The target is a J domain-containing protein from Pentapetalae, possibly just one domain of it.

Target sequence: MAEAESEALRLKAMAESKFKGSNNNAKSALKYAKRAHRLCPHLTGVSETVAALSVLAAPDWYRALGVEPFASSSVIRRQYKKLALLLHPDKNPHVASEEAFKLLDEALD

Starting nanobody, numbered sequentially along the chain: QVQLQESGGGLVQPGGSLRLSCAASGTTFGMYAMGWYRQAPGKERELVASIFIGDITDYAESVEGRFTISRDNVKNTLYLQMNSLKPEDTAMYYCRDEFSGSWGQGTQVTVSS

Computed backbone of the complex, before any changes:
């Protein structure tokens, strides 16, 4: 395994460990996941890990969905569907994906 | 499935600025994880900037404070604002959709007096 890939794997594992240790540590876990992505952006699962943690670390639901404040319900649902496909536990088995998916589902209320 | 097209490169003097654009098209593109990469002659392609969900960004050390990544989700366009350009920034610049793995064709940036 390449040296950069090996270090990226370790950083990705640290991100997962940080998240499992505290549900409120998404920002800290994201820090490690971003570093893993920077070192090895094609590492299996690294982009999905950053995505899940980014949703959990986002300051509000508009930022998490990538929509303007006061966007129409149809725009919000469209962005949710795109993001839900990316974060679905069947396709993204990252430990944070289920929690991120639940948060996004609540935003639709 | 995602198609990416860069533009905005050119010849510029040291200390100058350029703004690169990356137009995205395709049926599944959401712009949730995008990156700018560069490749100088004889070197490996390297990541210079990334943007994720929630406008969370990350930069290579060599460009921190000089480059700014951004996007316009309505226009499906990724941008790279490059300020205080140096000769070592000379490279072919590519955008990438990190989820699909799709690359653009690249746009040349040359910083020379």
């Amino acid at each position: 395994m390449a040296e950069a890939e090996s270090e990226a794997l370790r950083l990705k594992a640290m991100a997962e460990s940080k998240f499992k240790g505290s549900n409120n540590n998404a920002k800290s876990a994201l820090k490690y996941a971003k570093r893993a992505h920077r070192l090895c952006p094609h590492l299996t699962g690294v982009s999905e890990t950053v995505a899940a943690l980014s949703v959990l670390a986002a300051p509000d639901w508009y930022r998490a969905l990538g929509v303007e404040p006061f966007a129409s319900s149809s725009v919000i649902r469209r962005q949710y569907k795109k993001l839900a496909l990316l974060l679905h536990p069947d396709k993204n088995p990252h430990v944070a994906s289920e929690e991120a998916f639940k948060l996004l589902d609540e935003a639709l209320d | 499935q995602v198609q990416l097209q860069e533009s905005g490169g050119g010849l510029v003097q040291p200390g100058g600025s350029l703004r690169l654009s990356c137009a995205a098209s395709g049926t599944t593109f959401g712009m949730y994880a995008m990156g700018w990469y560069r490749q100088a002659p004889g070197k490996e392609r390297e990541l210079v900037a990334s943007i994720f969900i929630g406008d969370i960004t990350d930069y290579a050390e060599s460009v921190e404070g000089r480059f700014t990544i951004s996007r316009d989700n309505v226009k499906n366009t990724l941008y790279l604002q490059m300020n205080s350009l140096k000769p070592e920034d000379t490279a072919m610049y590519y955008c990438r959709d990190e989820f699909s793995g799709s690359w653009g064709q690249g746009t040349q940036v040359t910083v020379s007096s």

All structures and binding effects here are computed, and none has been measured experimentally.

## Round 1: position 59

Mutating Tyr59 to Lys in CDR2 leaves predicted affinity about where it starts. Both residues hydrogen-bond to target Arg38 through their backbone, which probably explains the tolerance. The starting design remains the reference, the best so far.

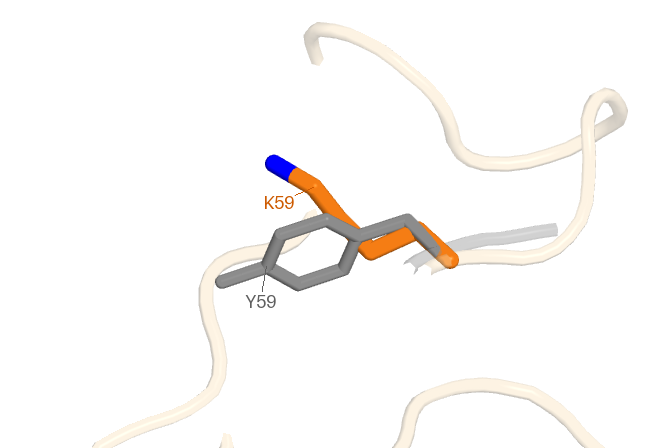
Tyr59 to Lys, with the old side chain gray and the new one orange; target residues, blue in these close-ups, are too distant to appear here. Throughout, dashed lines are the polar contacts of just the one model drawn; a bond that most other predictions lack is treated as absent in the text.

## Round 2: positions 53, 55 and 98

Together, Ile53 to Gln, Asp55 to Ser and Glu98 to Lys are predicted to bind far worse. In the reference, Ile53 in CDR2 sits against a mostly nonpolar target patch of Ala51, Ser54, Val55, Ala64 and Leu83. Asp55 grazes target Arg63, and Glu98 in CDR3 rests on target His37. A polar amide may suit that patch poorly, but the variant has no reliable placement and the three effects can't be separated.

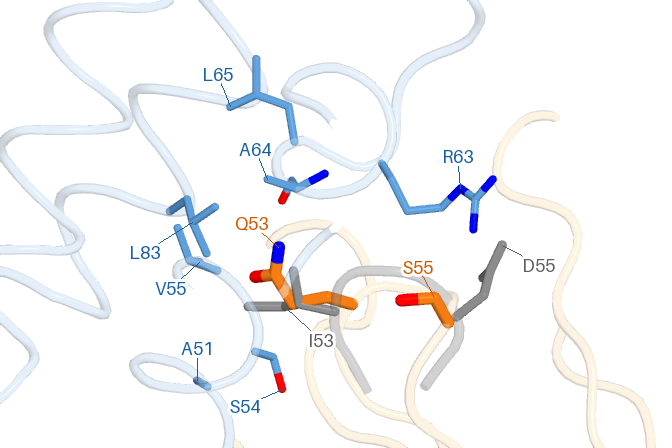
Ile53 to Gln and Asp55 to Ser, laid onto the reference pose near target Ser54, Val55 and Arg63.

## Round 3: positions 30, 53 and 99

With Gly30 to Trp, Ile53 to Leu and Phe99 to Tyr, the modelled interaction gets weaker. Gly30 in CDR1 only brushes target Lys82, while Phe99 in CDR3 covers target Ser47, Glu48, Ala51 and Leu86. Extra bulk or altered branching could disturb the fit, though the pose is too uncertain to say where.

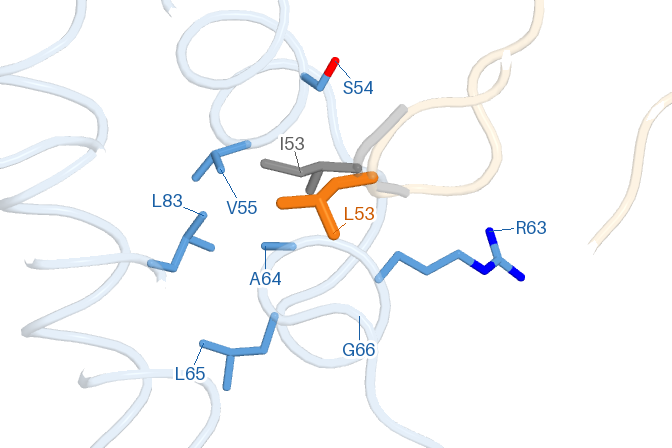
Ile53 to Leu among target Ser54, Val55, Ala64 and Leu83.

## Round 4: positions 52, 53 and 56

Predicted affinity decreases with Phe52 to Tyr, Ile53 to Pro and Ile56 to Thr. In the reference, Phe52 lies against target Lys34, His37 and Val50, and Ile56 against target Leu30, Lys34 and Ser54. Proline could distort CDR2 while the new hydroxyls make it less hydrophobic, but no dependable pose shows this.

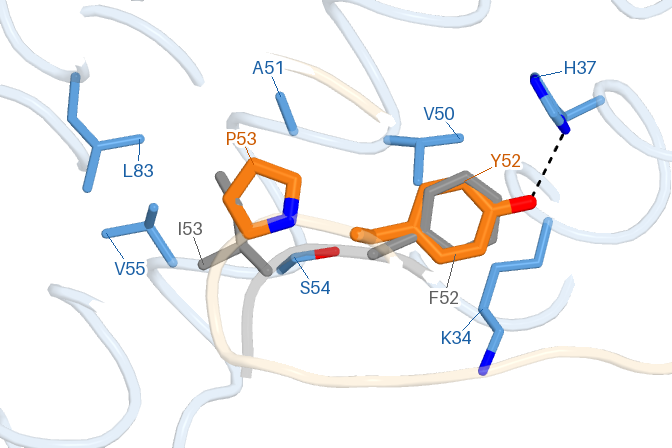
Ile53 to Pro and Phe52 to Tyr near target Lys34, His37, Val50 and Val55.

## Round 5: position 32

Tyr32 to Lys, in CDR1, is predicted to destabilize the complex severely. The tyrosine hydrogen-bonds to target Gln79 and leans on target Leu83, whereas the lysine variant can't be placed with confidence. A positive charge is plausibly unwelcome beside that leucine and target Lys82. The starting design is still the reference.

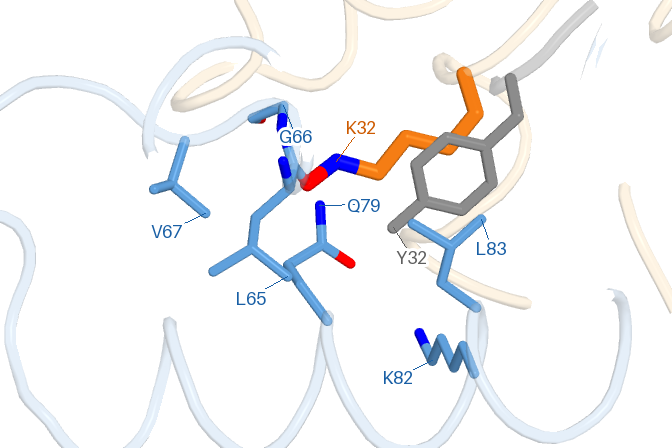
Tyr32 to Lys near target Gln79, Lys82 and Leu83.

## Round 6: positions 28 and 32

Thr28 to Glu with Tyr32 to Phe is predicted to bind better. Phe32 gives up the hydrogen bond to target Gln79, but its ring now meets target Lys82 and Leu86 as well as Leu83. Glu28 just reaches Lys82, where the threonine has no lasting contact. Broader nonpolar packing and charge attraction could both contribute, and both mutations enter the reference.

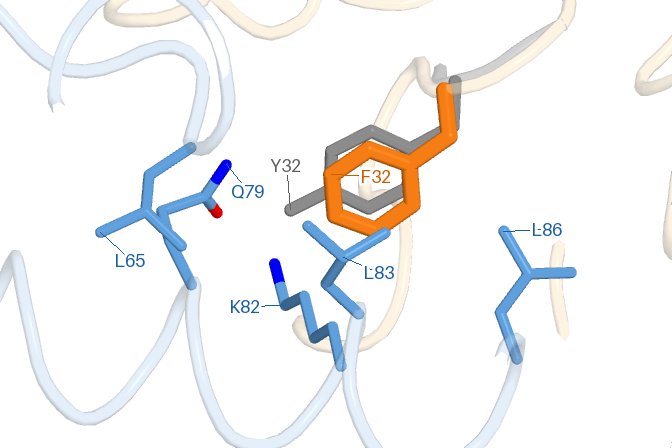
Tyr32 to Phe beside target Gln79, Lys82, Leu83 and Leu86.

## Round 7: position 31

Met31 to Leu makes no appreciable difference to the modelled interaction. Neither side chain at this CDR1 position keeps steady contact with the target, and Met31 stays.

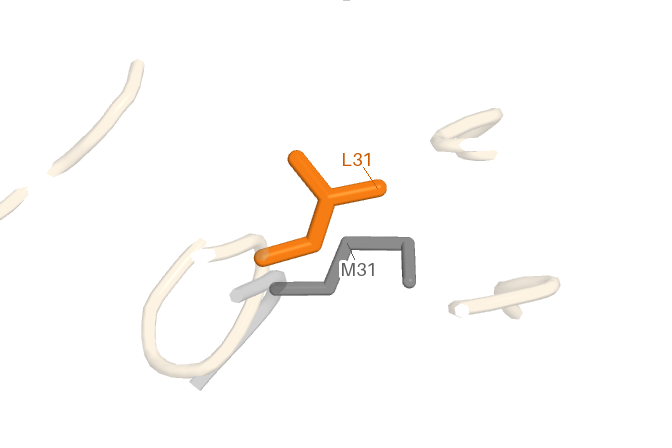
Met31 to Leu, with no target residue close enough to draw.

## Round 8: position 59

Tyr59 to Gln is level with the reference by the score. Like lysine, glutamine preserves the backbone hydrogen bond to target Arg38. The reference keeps its tyrosine.

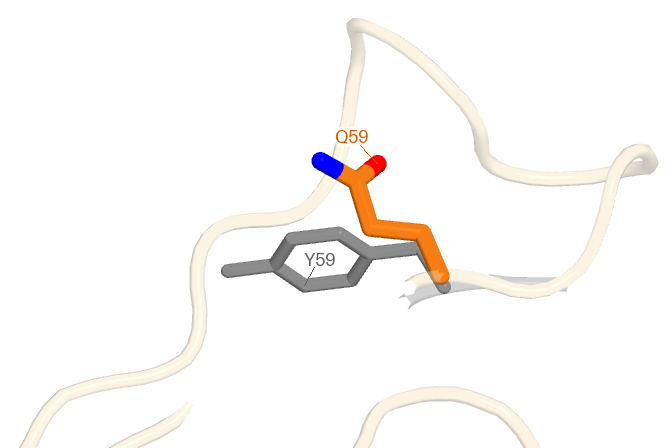
Tyr59 to Gln, with no target residue in drawing range.

## Round 9: position 56

On its own, Ile56 to Thr leaves predicted affinity essentially unchanged. Threonine still touches target Lys34 but loses target Leu30 and Ser54, so those two contacts seem dispensable. This hints that round 4's setback involves its other mutations. Ile56 stays.

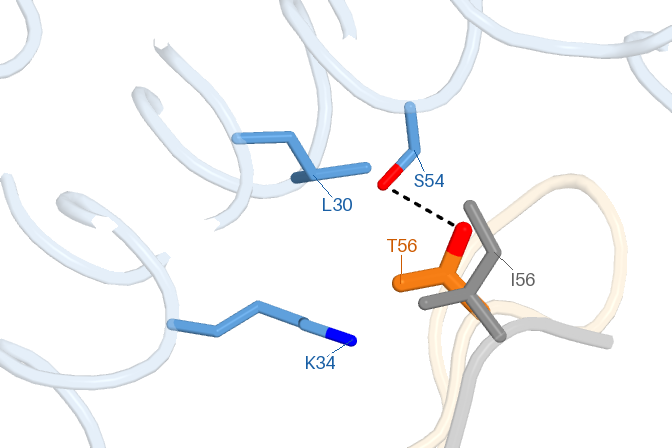
Ile56 to Thr near target Leu30, Lys34 and Ser54.

## Round 10: positions 30, 32 and 99

The combination of Gly30 to Met, Phe32 to Gln and Phe99 to Leu is predicted to bind about as well as the reference. Met30 finds no steady partner, and Gln32 holds target Leu83 while losing Lys82 and Leu86. Leu99 keeps target Glu48 and Leu86 and adds Ser47. Elsewhere, binder Ile53 loses target Ser54, and binder Asn73 loses its hydrogen bond to target Gly66. The contacts don't explain why this costs so little. None of the three is kept.

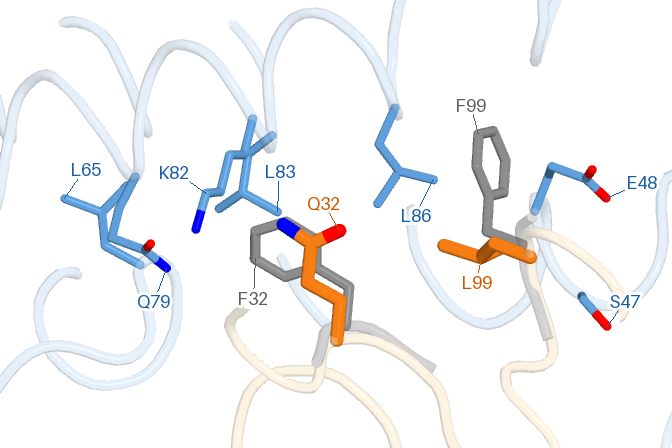
Phe99 to Leu and Phe32 to Gln near target Ser47, Glu48, Leu83 and Leu86.

## Round 11: positions 30, 58 and 59

The modelled interaction gets much weaker with Gly30 to Arg, Asp58 to Tyr and Tyr59 to Leu, and no trustworthy pose emerges. Asp58 in CDR2 forms a salt bridge with target Arg38, which tyrosine cannot replace. Arg30 could also repel target Lys82. Either might contribute, and the reference stands.

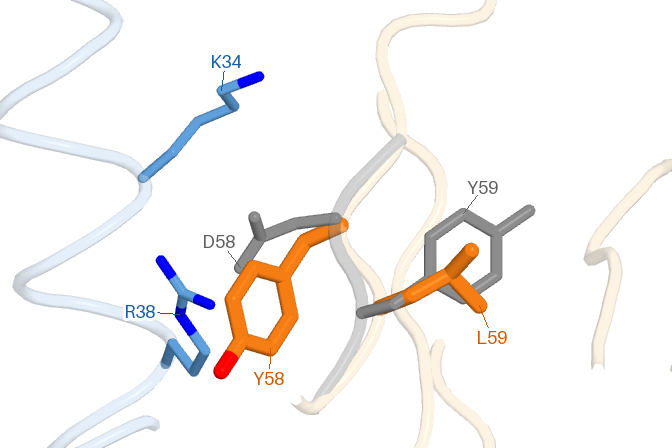
Asp58 to Tyr and Tyr59 to Leu, laid onto the reference pose near target Lys34 and Arg38.

## Round 12: positions 27, 53 and 59

Predicted affinity increases with Thr27 to Asn, Ile53 to Val and Tyr59 to Trp. Position 27 in CDR1 has no steady contact before or after. Val53 retains target Ala51, Ser54, Val55 and Ala64 but no longer reaches Leu83, while binder Phe32 gains target Leu65. Trp59 only skims target Arg38, without the earlier hydrogen bond. The shorter valine might let the loops settle closer, but no mutation is isolated. All three join the reference.

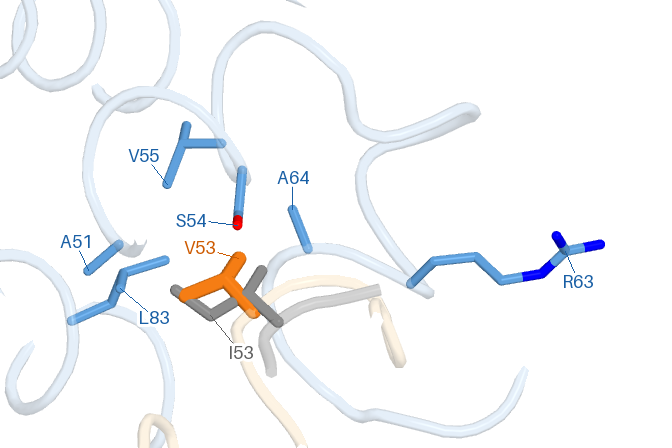
Ile53 to Val among target Ala51, Ser54, Val55, Ala64 and Leu83.

## Round 13: position 56

Ile56 to Ser is predicted neither to stabilize nor to destabilize the complex appreciably. Serine trades packing against target Leu30, Lys34 and Ser54 for a hydrogen bond to Lys34. Binder Phe52 picks up contact with that lysine as binder Asp58 loses it. The exchanges seem to balance, and Ile56 remains.

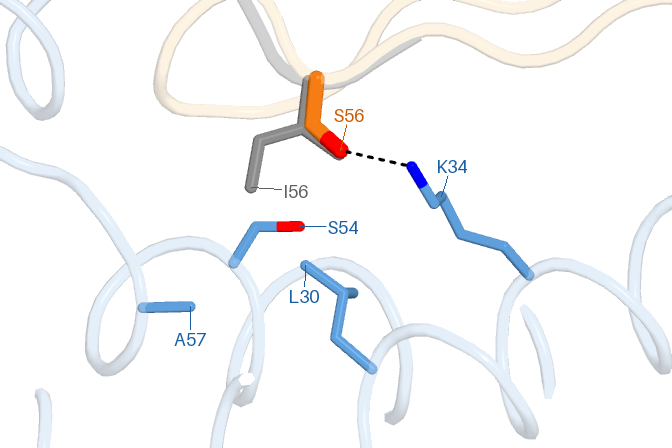
Ile56 to Ser near target Leu30, Lys34 and Ser54.

## Round 14: position 50

Ser50 to Arg, in CDR2, is far inferior by the score. Serine hardly reaches target His37, whereas arginine hydrogen-bonds to it and to the backbone of target Lys34, and presses against His37 and Arg38. That puts two positive charges close together. Binder Glu98 gains contacts, but framework Tyr37 loses target Pro41 and framework Leu47 loses target His37. Repulsion and crowding probably outweigh the new bonds, so Ser50 stays.

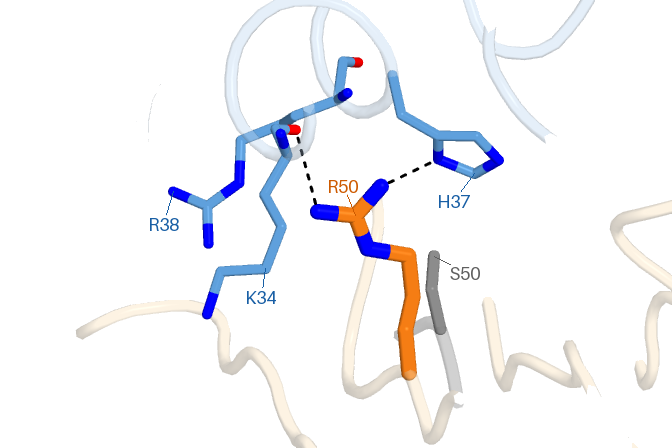
Ser50 to Arg beside target Lys34, His37 and Arg38.

## Round 15: positions 32 and 54

Pairing Phe32 to Thr with Gly54 to Leu sharply decreases predicted affinity. Threonine is too short to replace a ring spanning target Leu65, Lys82, Leu83 and Leu86. Gly54 in CDR2 makes a backbone-to-backbone hydrogen bond with target Arg63, which a bulky residue might disrupt. With the pose unresolved, either could be responsible. Neither is kept.

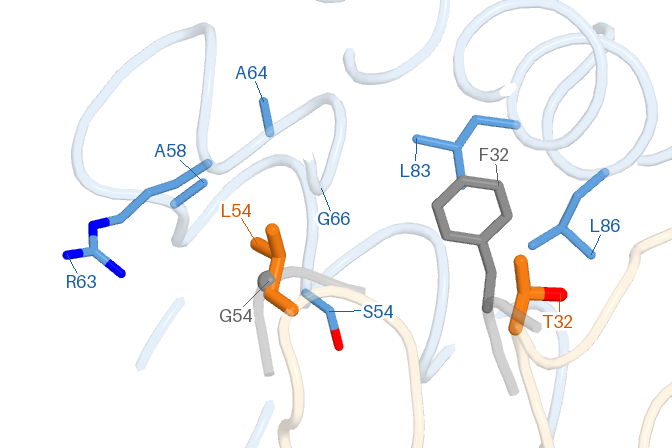
Gly54 to Leu and Phe32 to Thr near target Arg63, Ala64, Leu83 and Leu86.

## Round 16: position 33

Ala33 to Leu, in CDR1, is predicted to stabilize the complex. Alanine has no consistent target contact, while leucine reaches Ser47 and Ala51 on a target helix, apparently filling spare room beside these small residues. Binder Glu98 gains a backbone hydrogen bond to Ser47, and binder Phe52 and Asn73 add packing against target Lys34 and Gly66, respectively. Framework Leu47 loses target His37. Leu33 goes into the reference.

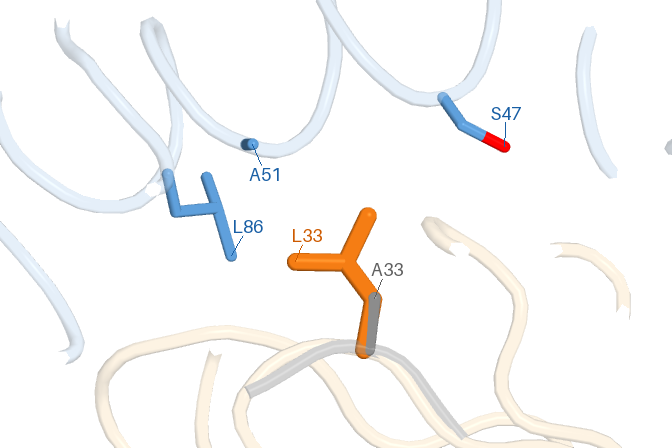
Ala33 to Leu near target Ser47, Ala51 and Leu86.

## Round 17: position 58

Asp58 to Trp is predicted to bind far worse. Tryptophan lies against target Arg38, but the salt bridge and the contact with target Lys34 are gone. Binder Thr57 also loses its backbone hydrogen bond to Lys34, and binder Ile56 and Asn73 lose some packing. As round 11 hints, this basic patch seems to prefer a small acid to an aromatic ring. Asp58 stays.

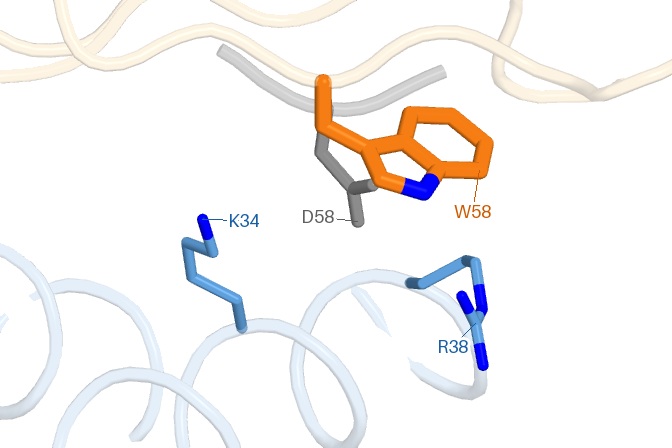
Asp58 to Trp beside target Lys34 and Arg38.

## Round 18: position 54

Gly54 to Leu alone greatly weakens the modelled interaction and leaves the binder's position uncertain, so it could account for round 15 by itself. Glycine's small size or backbone flexibility probably allows the close approach needed to hydrogen-bond with target Arg63. The reference is unchanged.

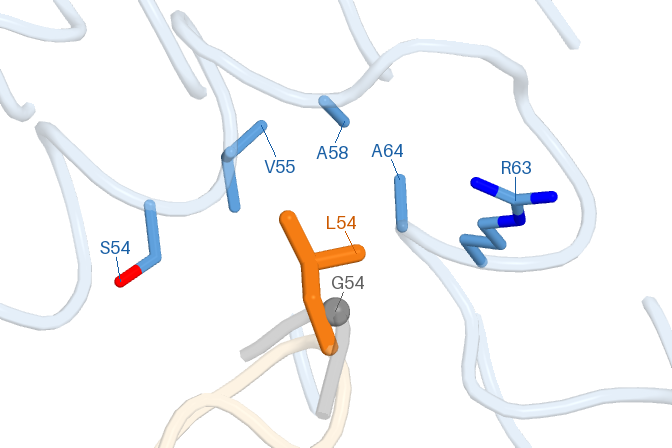
Gly54 to Leu near target Ser54, Ala58, Arg63 and Ala64.

## What the predictions favor

The best design is the round 16 reference, carrying Thr27 to Asn, Thr28 to Glu, Tyr32 to Phe, Ala33 to Leu, Ile53 to Val and Tyr59 to Trp. It is predicted to bind far better than the start, with moderate confidence in the interface.

Final sequence: QVQLQESGGGLVQPGGSLRLSCAASGNEFGMFLMGWYRQAPGKERELVASIFVGDITDWAESVEGRFTISRDNVKNTLYLQMNSLKPEDTAMYYCRDEFSGSWGQGTQVTVSS

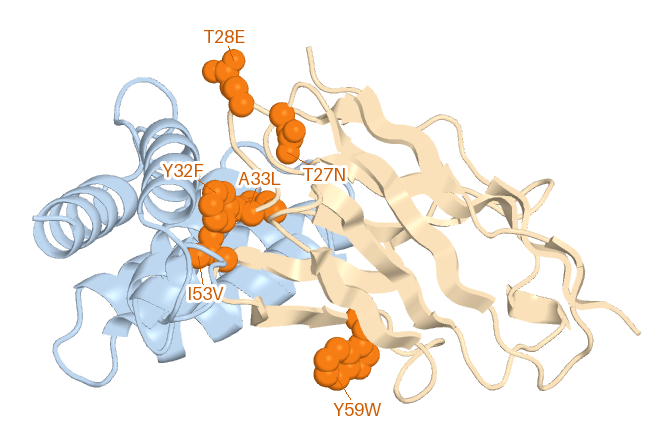
The final complex, with the target pale blue, the binder pale orange and side chains that differ from the start as orange spheres.

The predictions favor nonpolar side chains against the target's helices: binder Phe32 by target Leu65, Leu83 and Leu86, binder Leu33 by target Ser47 and Ala51, and binder Val53 by target Val55 and Ala64. Of these, only Leu33 is supported by a single mutation. Binder Phe52 covers target Lys34, His37 and Val50, and binder Phe99 meets target Glu48, Leu86 and Lys91, though leucine there and glutamine at 32 are tolerated in one combination.

They also favor glycine at binder position 54 for the backbone bond to target Arg63, aspartate at 58 opposite target Arg38, and the small, uncharged serine at 50. Positions 31, 56 and 59 look more forgiving. The changes to avoid are positive charge at 32 or 50, bulk at 54, and an aromatic ring in place of the acid at 58.